Building a minibinder for ribosomal protein uL29, one mutation at a time

The target is the large ribosomal subunit protein uL29 from Candidatus Magasanikbacteria, possibly only one domain of it. The binder is a 91-residue minibinder. Structures and outcomes alike come from computation on predicted complexes, not from measurements at the bench.

Target sequence: MDVAELKQKSMDELRALLSEQRIHLRGLEFQVREGQLKQVHKIALTKKTIARILTLLEADKHVLEQTI

Starting binder sequence: SNEEQLRLLMSAALHLQRNPASEIEDIELLLDYLFDQVDDDVDNDEIEDQILSFAESEGIPVSDEFKEALKIAKARRKARKAAKKAAKAAQ

The site is a helical surface of the target. Leu25, Ile50, Ala51 and Leu54 supply a greasy strip, and around it sit basic residues: Arg22, Lys47, Lys48, Arg52 and Lys61. Further along the same face come Thr55, Glu58, Ala59 and His62. The binder meets this surface mostly with its first two helices. Helix 1 runs past Thr55, Glu58 and His62, while helix 2 covers the greasy strip and its basic rim. In what follows, each mutant is compared with the template, meaning the best design so far.

The first mutation is N19D, in the loop after the binder's helix 1. In the template, Asn19 hydrogen-bonds to the target's Glu58. The effect of N19D on binding, judged against the template, is predicted to be neutral, so the template stays. Asp19 now forms a salt bridge with the target's Lys61 but places its negative charge close to Glu58. The attraction and the repulsion may roughly cancel.

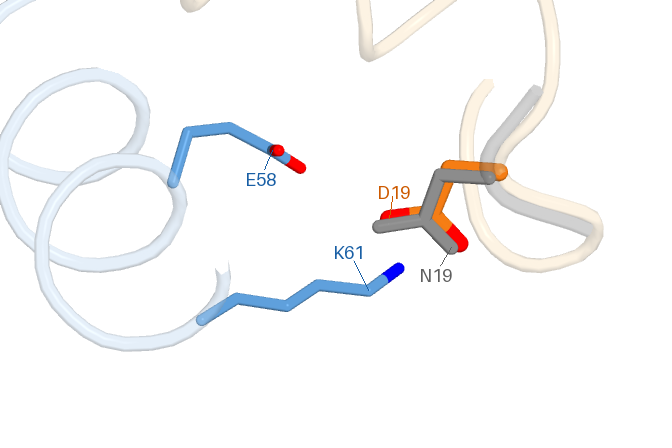
Close-up of N19D with target residues Glu58 and Lys61, showing the old side chain in gray, the new one in orange and the target's residues in blue. Only one of the repeated predictions is pictured each time, with dashes for its possible hydrogen bonds; the discussion ignores those that don't recur across predictions.

L30G comes next, in the middle of the binder's helix 2. Leu30 rests against Ala51 and Leu54 in the target's greasy strip. With L30G in place, the target is predicted to be engaged far worse than by the template, which is kept. The model no longer places residue 30 reliably. Glycine has no side chain to cover the strip and also tends to loosen a helix, so either effect could contribute.

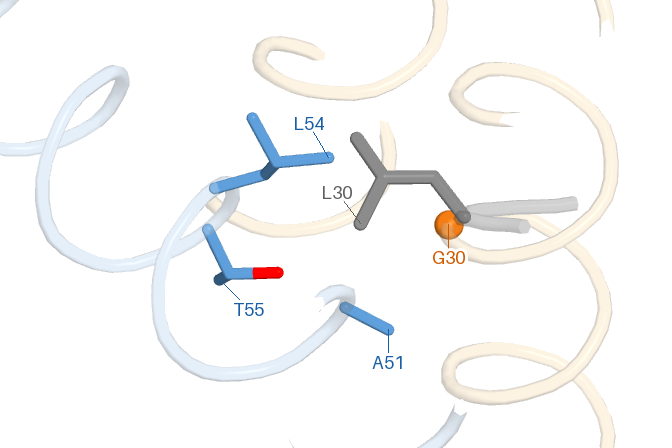
Close-up of L30G with target residues Ala51, Leu54 and Thr55.

The next mutant carries L9I, on helix 1, where Leu9 sits against the target's Thr55. If L9I goes ahead, the template is expected to be outperformed by a wide margin as a binder of the target, and the mutant becomes the new template. Ile9 itself makes only marginal contact with Thr55. Elsewhere, the binder's Tyr33 now also lies against Arg52 and its Asp36 forms a salt bridge with Lys48, while Asn19 loses its hydrogen bond to Glu58. The gain may therefore come from a small shift in how the binder sits, though the contacts can't prove it.

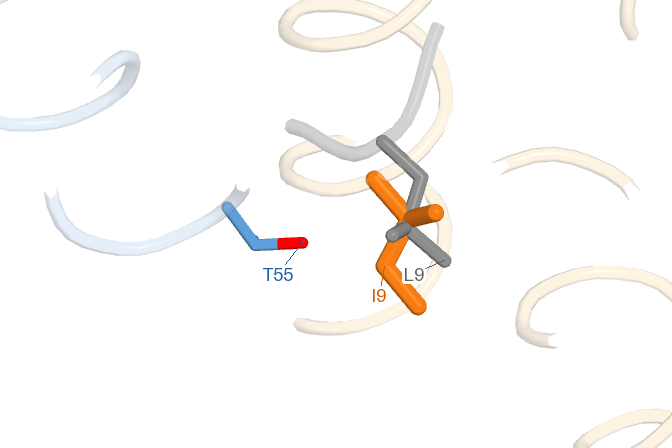
Close-up of L9I with target residue Thr55.

S11K is also on helix 1, at a position where Ser11 has no steady contact with the target. Change: S11K. Predicted effect on the binder's hold on the target: looser, so the template stands. Lys11 only grazes the target's Gln66, and nothing in the contacts explains the loss.

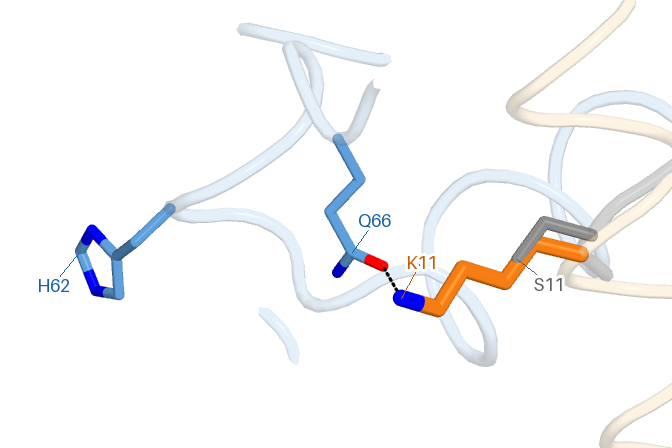
Close-up of S11K with target residues His62 and Gln66.

L29Y returns to helix 2, where Leu29 covers the target's Lys47 and Ile50. With L29Y in place, the binder is predicted to outbind the template, and it takes over as the new one. Tyr29 keeps both neighbors and reaches the target's Leu25 as well, while the binder's Glu25 gives up its salt bridge with Arg26. A broad aromatic ring that can cover more of the greasy surface is a likely reason for the gain.

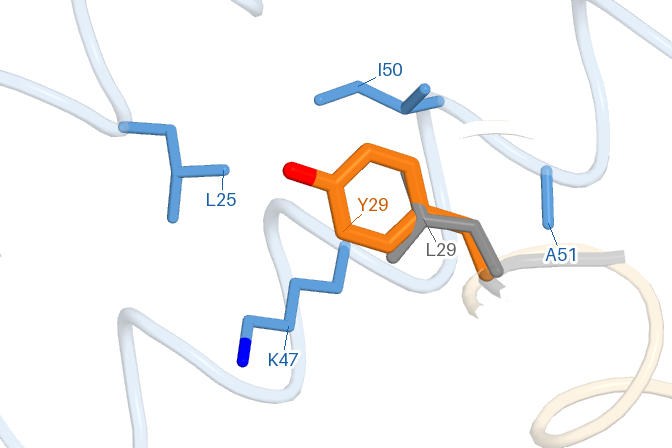
Close-up of L29Y with target residues Leu25, Lys47, Ile50 and Ala51.

I9H goes back to position 9, where the template's Ile9 barely meets Thr55. As far as binding the target goes, I9H is predicted to be strongly detrimental, and it is dropped. Yet His9 sits more firmly against Thr55, and other contacts appear too, including a hydrogen bond from the binder's Asn19 to Glu58. More contacts do not mean a better design here. Perhaps a polar ring suits this spot less than a compact greasy side chain.

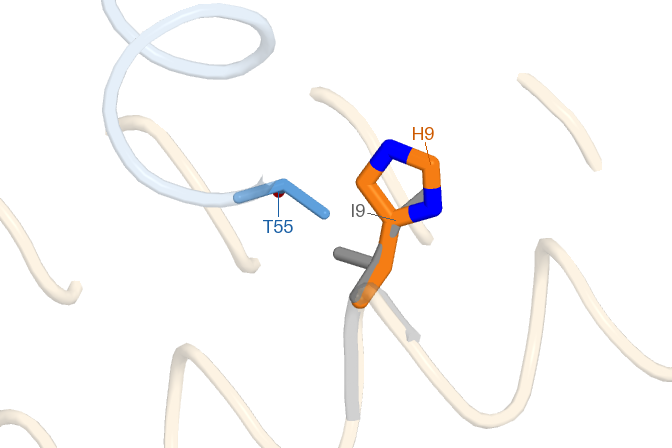
Close-up of I9H with target residue Thr55.

I9D puts a negative charge in the same place, again replacing Ile9 and its faint touch on Thr55. The effect of I9D on binding, judged against the template, is predicted to be a large reduction, so Ile9 stays. Asp9 does gain a hydrogen bond to Thr55. Burying a charge costs it contact with water, however, and one hydrogen bond may not repay that.

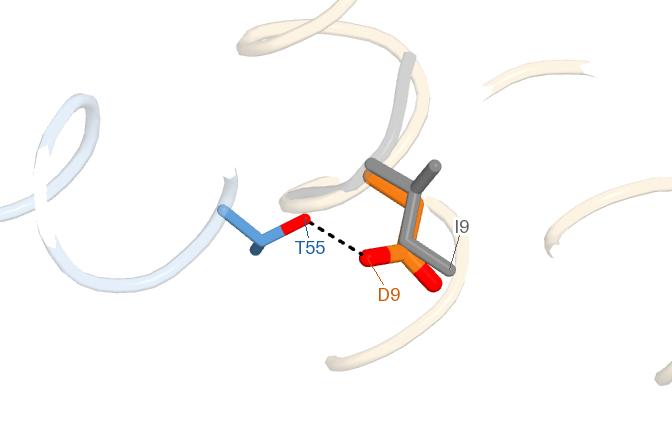
Close-up of I9D with target residue Thr55.

The next mutant combines four mutations, H15R/N19D/Q37F/N44S. In the template, His15 on helix 1 lies against the target's His62, Asn19 only brushes Lys61, Gln37 at helix 2 only brushes Lys48, and Asn44 on helix 3 has no steady contact. With H15R/N19D/Q37F/N44S in place, the target is predicted to be engaged better than by the template, and all four mutations are carried forward. Arg15 keeps its place against His62 and adds a hydrogen bond to the backbone of Glu58. Asp19 still only brushes Lys61, and neither Phe37 nor Ser44 has a steady contact. Arginine's long, polar side chain offers the most visible explanation, but the four arrived together and the credit can't be divided.

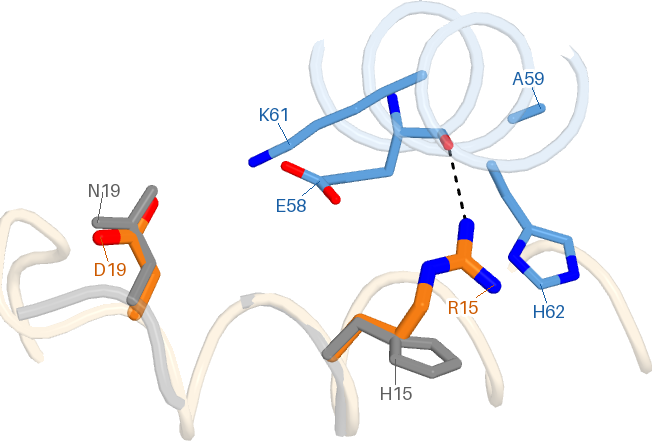
Close-up of H15R and N19D with target residues Glu58, Ala59, Lys61 and His62.

Another set of four follows: A12W/L16F/E23D/L30P. Ala12 packs against the target's Glu58, Leu16 against Leu54 and Glu58, and Leu30 against Ala51 and Leu54, while Glu23 in the loop has no steady contact. If A12W/L16F/E23D/L30P goes ahead, the template is expected to remain by far the better binder of the target, and it is retained. None of the four new residues is placed with confidence. Proline tends to break a helix and tryptophan is far bulkier than alanine, so either could disturb the fit, but the set doesn't show which mutation matters.

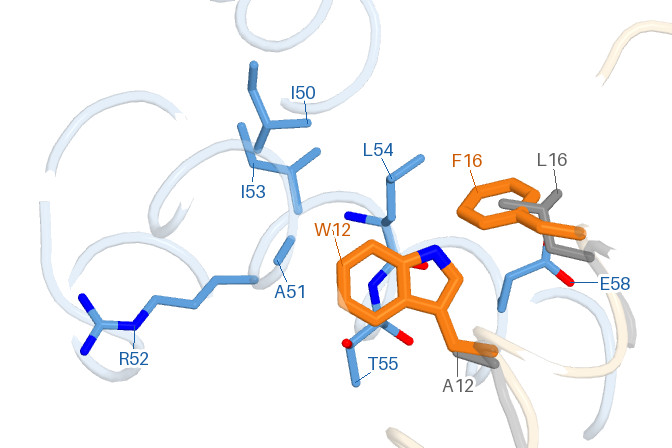
Close-up of A12W and L16F, with the mutant laid onto the earlier design's pose, and target residues Ile50, Ala51, Arg52, Ile53, Leu54, Thr55 and Glu58.

R15T/L16Y/L30Y/D36E changes two greasy and two charged positions. Arg15 holds the backbone of Glu58 and lies against His62, Leu16 and Leu30 cover Leu54 and its neighbors, and Asp36 pairs with Lys48. Change: R15T/L16Y/L30Y/D36E. Predicted effect on the binder's hold on the target: far looser, and the template continues unchanged. Again, no new residue has a dependable position. Two bulky tyrosines in place of leucines may crowd the interface, though the blame can't be assigned to any one mutation.

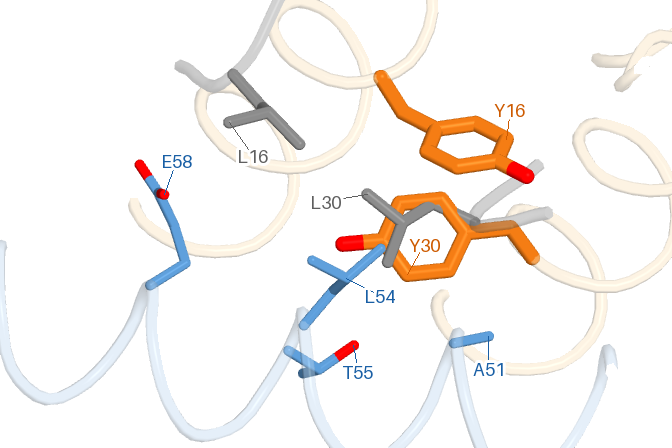
Close-up of L30Y and L16Y with target residues Ala51, Leu54, Thr55 and Glu58.

A12V/R15N/E25R/D26E also alters four positions. Ala12 and Arg15 touch the target as before, Glu25 has no steady contact, and Asp26 forms a salt bridge with the target's Arg22 while resting on Leu54. With A12V/R15N/E25R/D26E in place, the binder is predicted to underperform the template, which is kept. Val12 and Glu26 hold on to their neighbors and add others, and Arg25 pairs with the target's Glu29 but crowds the like-charged Arg26. Asn15, meanwhile, hardly reaches Glu58, and the binder's Asp36 loses its salt bridge with Lys48. Those losses may outweigh the gains, but the mutations aren't separated.

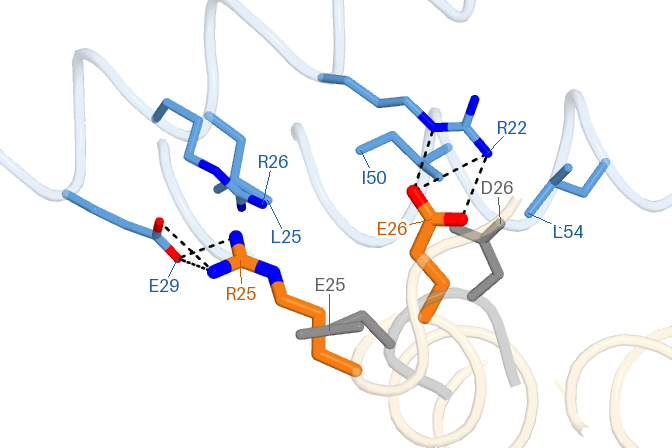
Close-up of D26E and E25R with target residues Arg22, Leu25, Arg26, Glu29, Ile50 and Leu54.

R15Q tests position 15 alone, where Arg15 hydrogen-bonds to the backbone of Glu58 and packs against His62. As far as binding the target goes, R15Q is predicted to be detrimental, so Arg15 remains. Gln15 still lies against His62, but the hydrogen bond is gone. Glutamine is shorter and uncharged, which probably limits its reach.

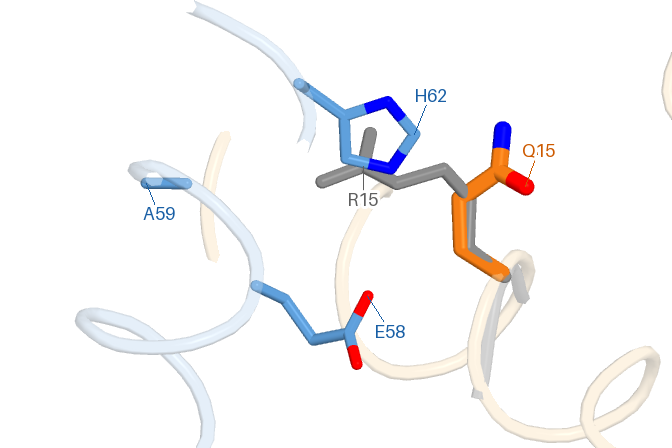
Close-up of R15Q with target residues Glu58, Ala59 and His62.

Y33T is on helix 2, where Tyr33 spreads over the target's Lys48, Ala51 and Arg52. The effect of Y33T on binding, judged against the template, is predicted to be a large reduction, and the tyrosine stays. Thr33 touches only Ala51, and a new salt bridge between the binder's Arg15 and Glu65 doesn't make up for it. The small side chain probably leaves much of the surface uncovered.

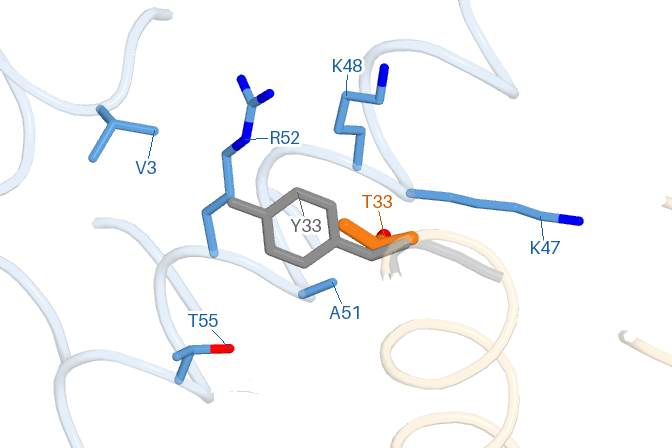
Close-up of Y33T with target residues Val3, Lys47, Lys48, Ala51, Arg52 and Thr55.

L8V/A12E/L16S/L30V is a further set of four. Leu8 lightly touches Thr55 and Ala59, while Ala12, Leu16 and Leu30 pack against the target as described. With L8V/A12E/L16S/L30V in place, the target is predicted to be engaged far worse than by the template, which is not replaced. The model settles on no reliable position for any of the four. The set trims greasy bulk and brings a negative charge toward Glu58, and both could hurt, but it can't say which does.

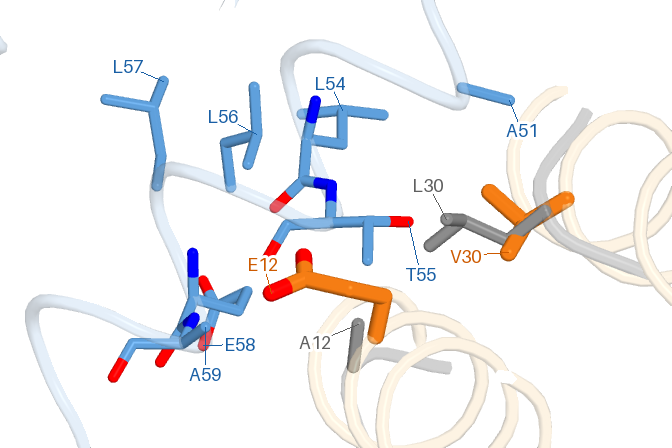
Close-up of L30V and A12E, with the mutant laid onto the earlier design's pose, and target residues Ala51, Leu54, Thr55, Leu56, Leu57, Glu58 and Ala59.

Y33I swaps the same Tyr33, with its contacts to Lys48, Ala51 and Arg52, for a greasy side chain without a ring. If Y33I goes ahead, the template is expected to be much the better binder of the target, and it holds its place. Ile33 still covers Lys48 and Ala51 but loses Arg52. Greasiness alone seems not to be enough, and the aromatic ring probably matters.

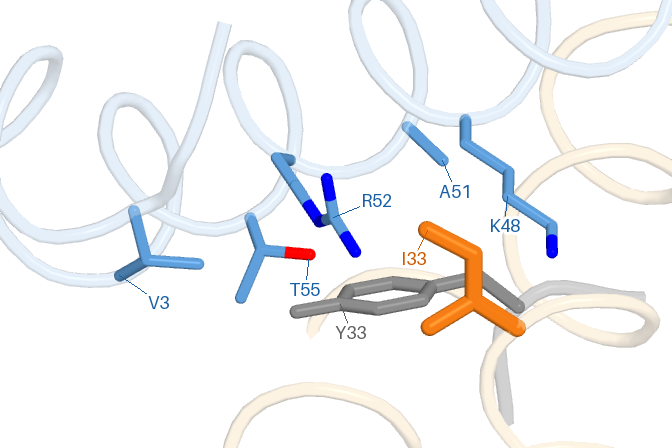
Close-up of Y33I with target residues Val3, Lys48, Ala51, Arg52 and Thr55.

A12E now stands alone, replacing the small Ala12 that packs against Glu58. Change: A12E. Predicted effect on the binder's hold on the target: far looser, so alanine is retained. Glu12 has no trustworthy position. A larger, negative side chain facing the target's own glutamate is likely to be both crowded and repelled.

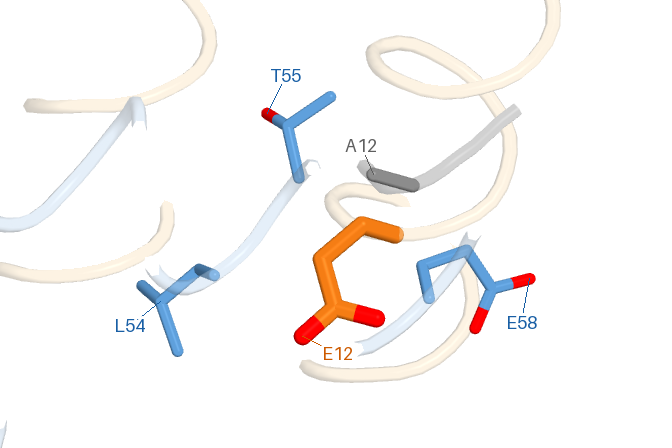
Close-up of A12E with target residues Leu54, Thr55 and Glu58.

L8F enlarges Leu8, which only skims Thr55 and Ala59. With L8F in place, the binder is predicted to underperform the template by a wide margin, and the mutation is not kept. Phe8 just skims Thr55, and the binder's Asp19 ends up near the like-charged Glu58. The bulkier ring may push the helix slightly out of place.

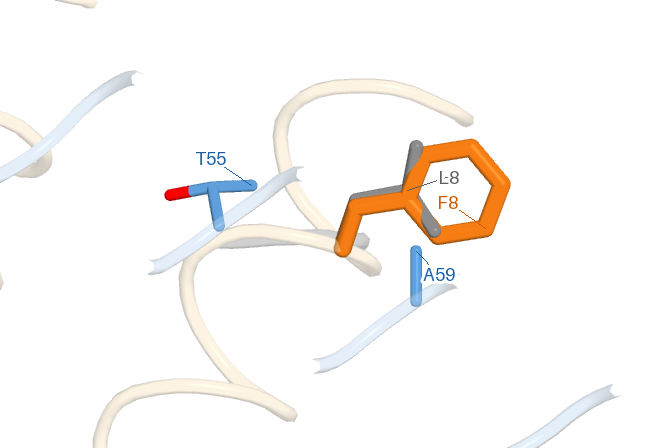
Close-up of L8F with target residues Thr55 and Ala59.

D36L removes the charge from Asp36, which forms a salt bridge with the target's Lys48. As far as binding the target goes, D36L is predicted to be strongly detrimental, and Asp36 stays. Leu36 still lies against Lys48, but it can't offer the opposite charge, which is the likeliest reason for the loss.

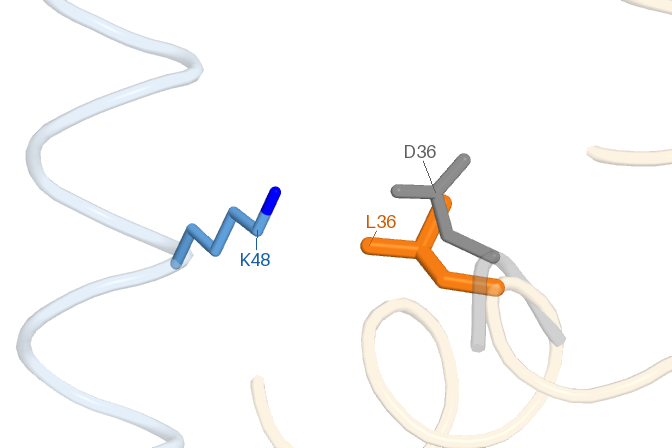
Close-up of D36L with target residue Lys48.

Y33K gives position 33 a long, positive side chain in place of Tyr33 and its cover over Lys48, Ala51 and Arg52. The effect of Y33K on binding, judged against the template, is predicted to be a large reduction, and the template stands. Lys33 has no confident placement. It lacks the ring and brings a positive charge toward a basic patch, so repulsion probably adds to the loss.

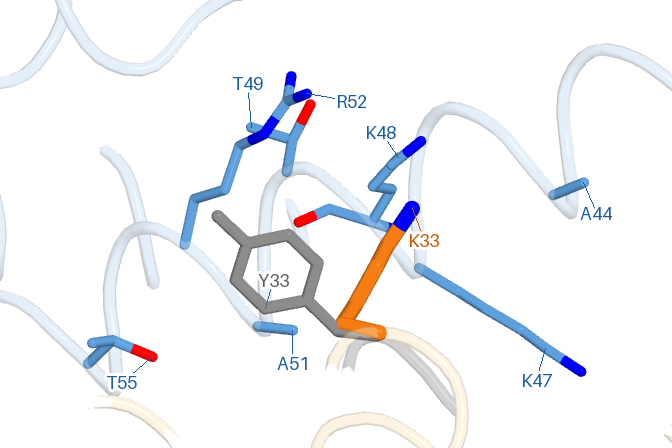
Close-up of Y33K, with the mutant laid onto the earlier design's pose, and target residues Ala44, Lys47, Lys48, Thr49, Ala51, Arg52 and Thr55.

The overall best is therefore the template that has stood since H15R/N19D/Q37F/N44S, which also carries L9I and L29Y. It is predicted to bind far better than the starting design.

Final binder sequence: SNEEQLRLIMSAALRLQRDPASEIEDIEYLLDYLFDFVDDDVDSDEIEDQILSFAESEGIPVSDEFKEALKIAKARRKARKAAKKAAKAAQ

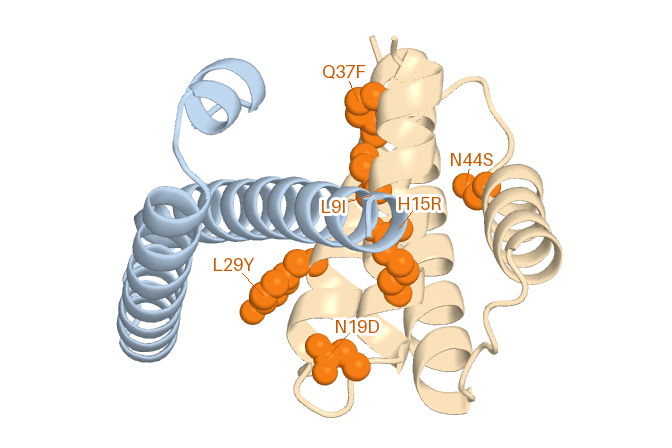
The whole final complex, with the target in pale blue, the binder in pale orange and the side chains that differ from the start as orange spheres.

What does this target want from a binder? On helix 2, the predictions favor broad, greasy cover over the strip, with aromatic rings toward its basic rim. Tyr33 is the clearest case, since threonine, isoleucine and lysine all fare far worse there. Tyr29 improves on leucine by reaching Leu25. Leu30 fills its place well: glycine alone is very costly, while proline, tyrosine and valine appear only in sets that fail together. Negative charges belong beside the target's basic residues, with Asp36 facing Lys48 and Asp26 facing Arg22, though only Asp36 has been tested by itself.

Helix 1 calls for a closer fit. Position 12 should stay small and uncharged next to Glu58, as the loss with glutamate suggests. Position 9 favors isoleucine over leucine, histidine and aspartate, even though its own contact is slight. Position 8 does not welcome phenylalanine. Leu16 looks worth keeping, but its replacements were never tried alone. At position 15, a long arginine that reaches the backbone of Glu58 is preferred to glutamine, while its advantage over histidine rests on a combined change.

The things to avoid are negative charge near Glu58 on helix 1, positive charge near Lys48 and Arg52, and extra bulk where the helices sit close. A new contact isn't proof of progress either: His9 and Asp9 both gained contacts, and both are predicted to bind much worse.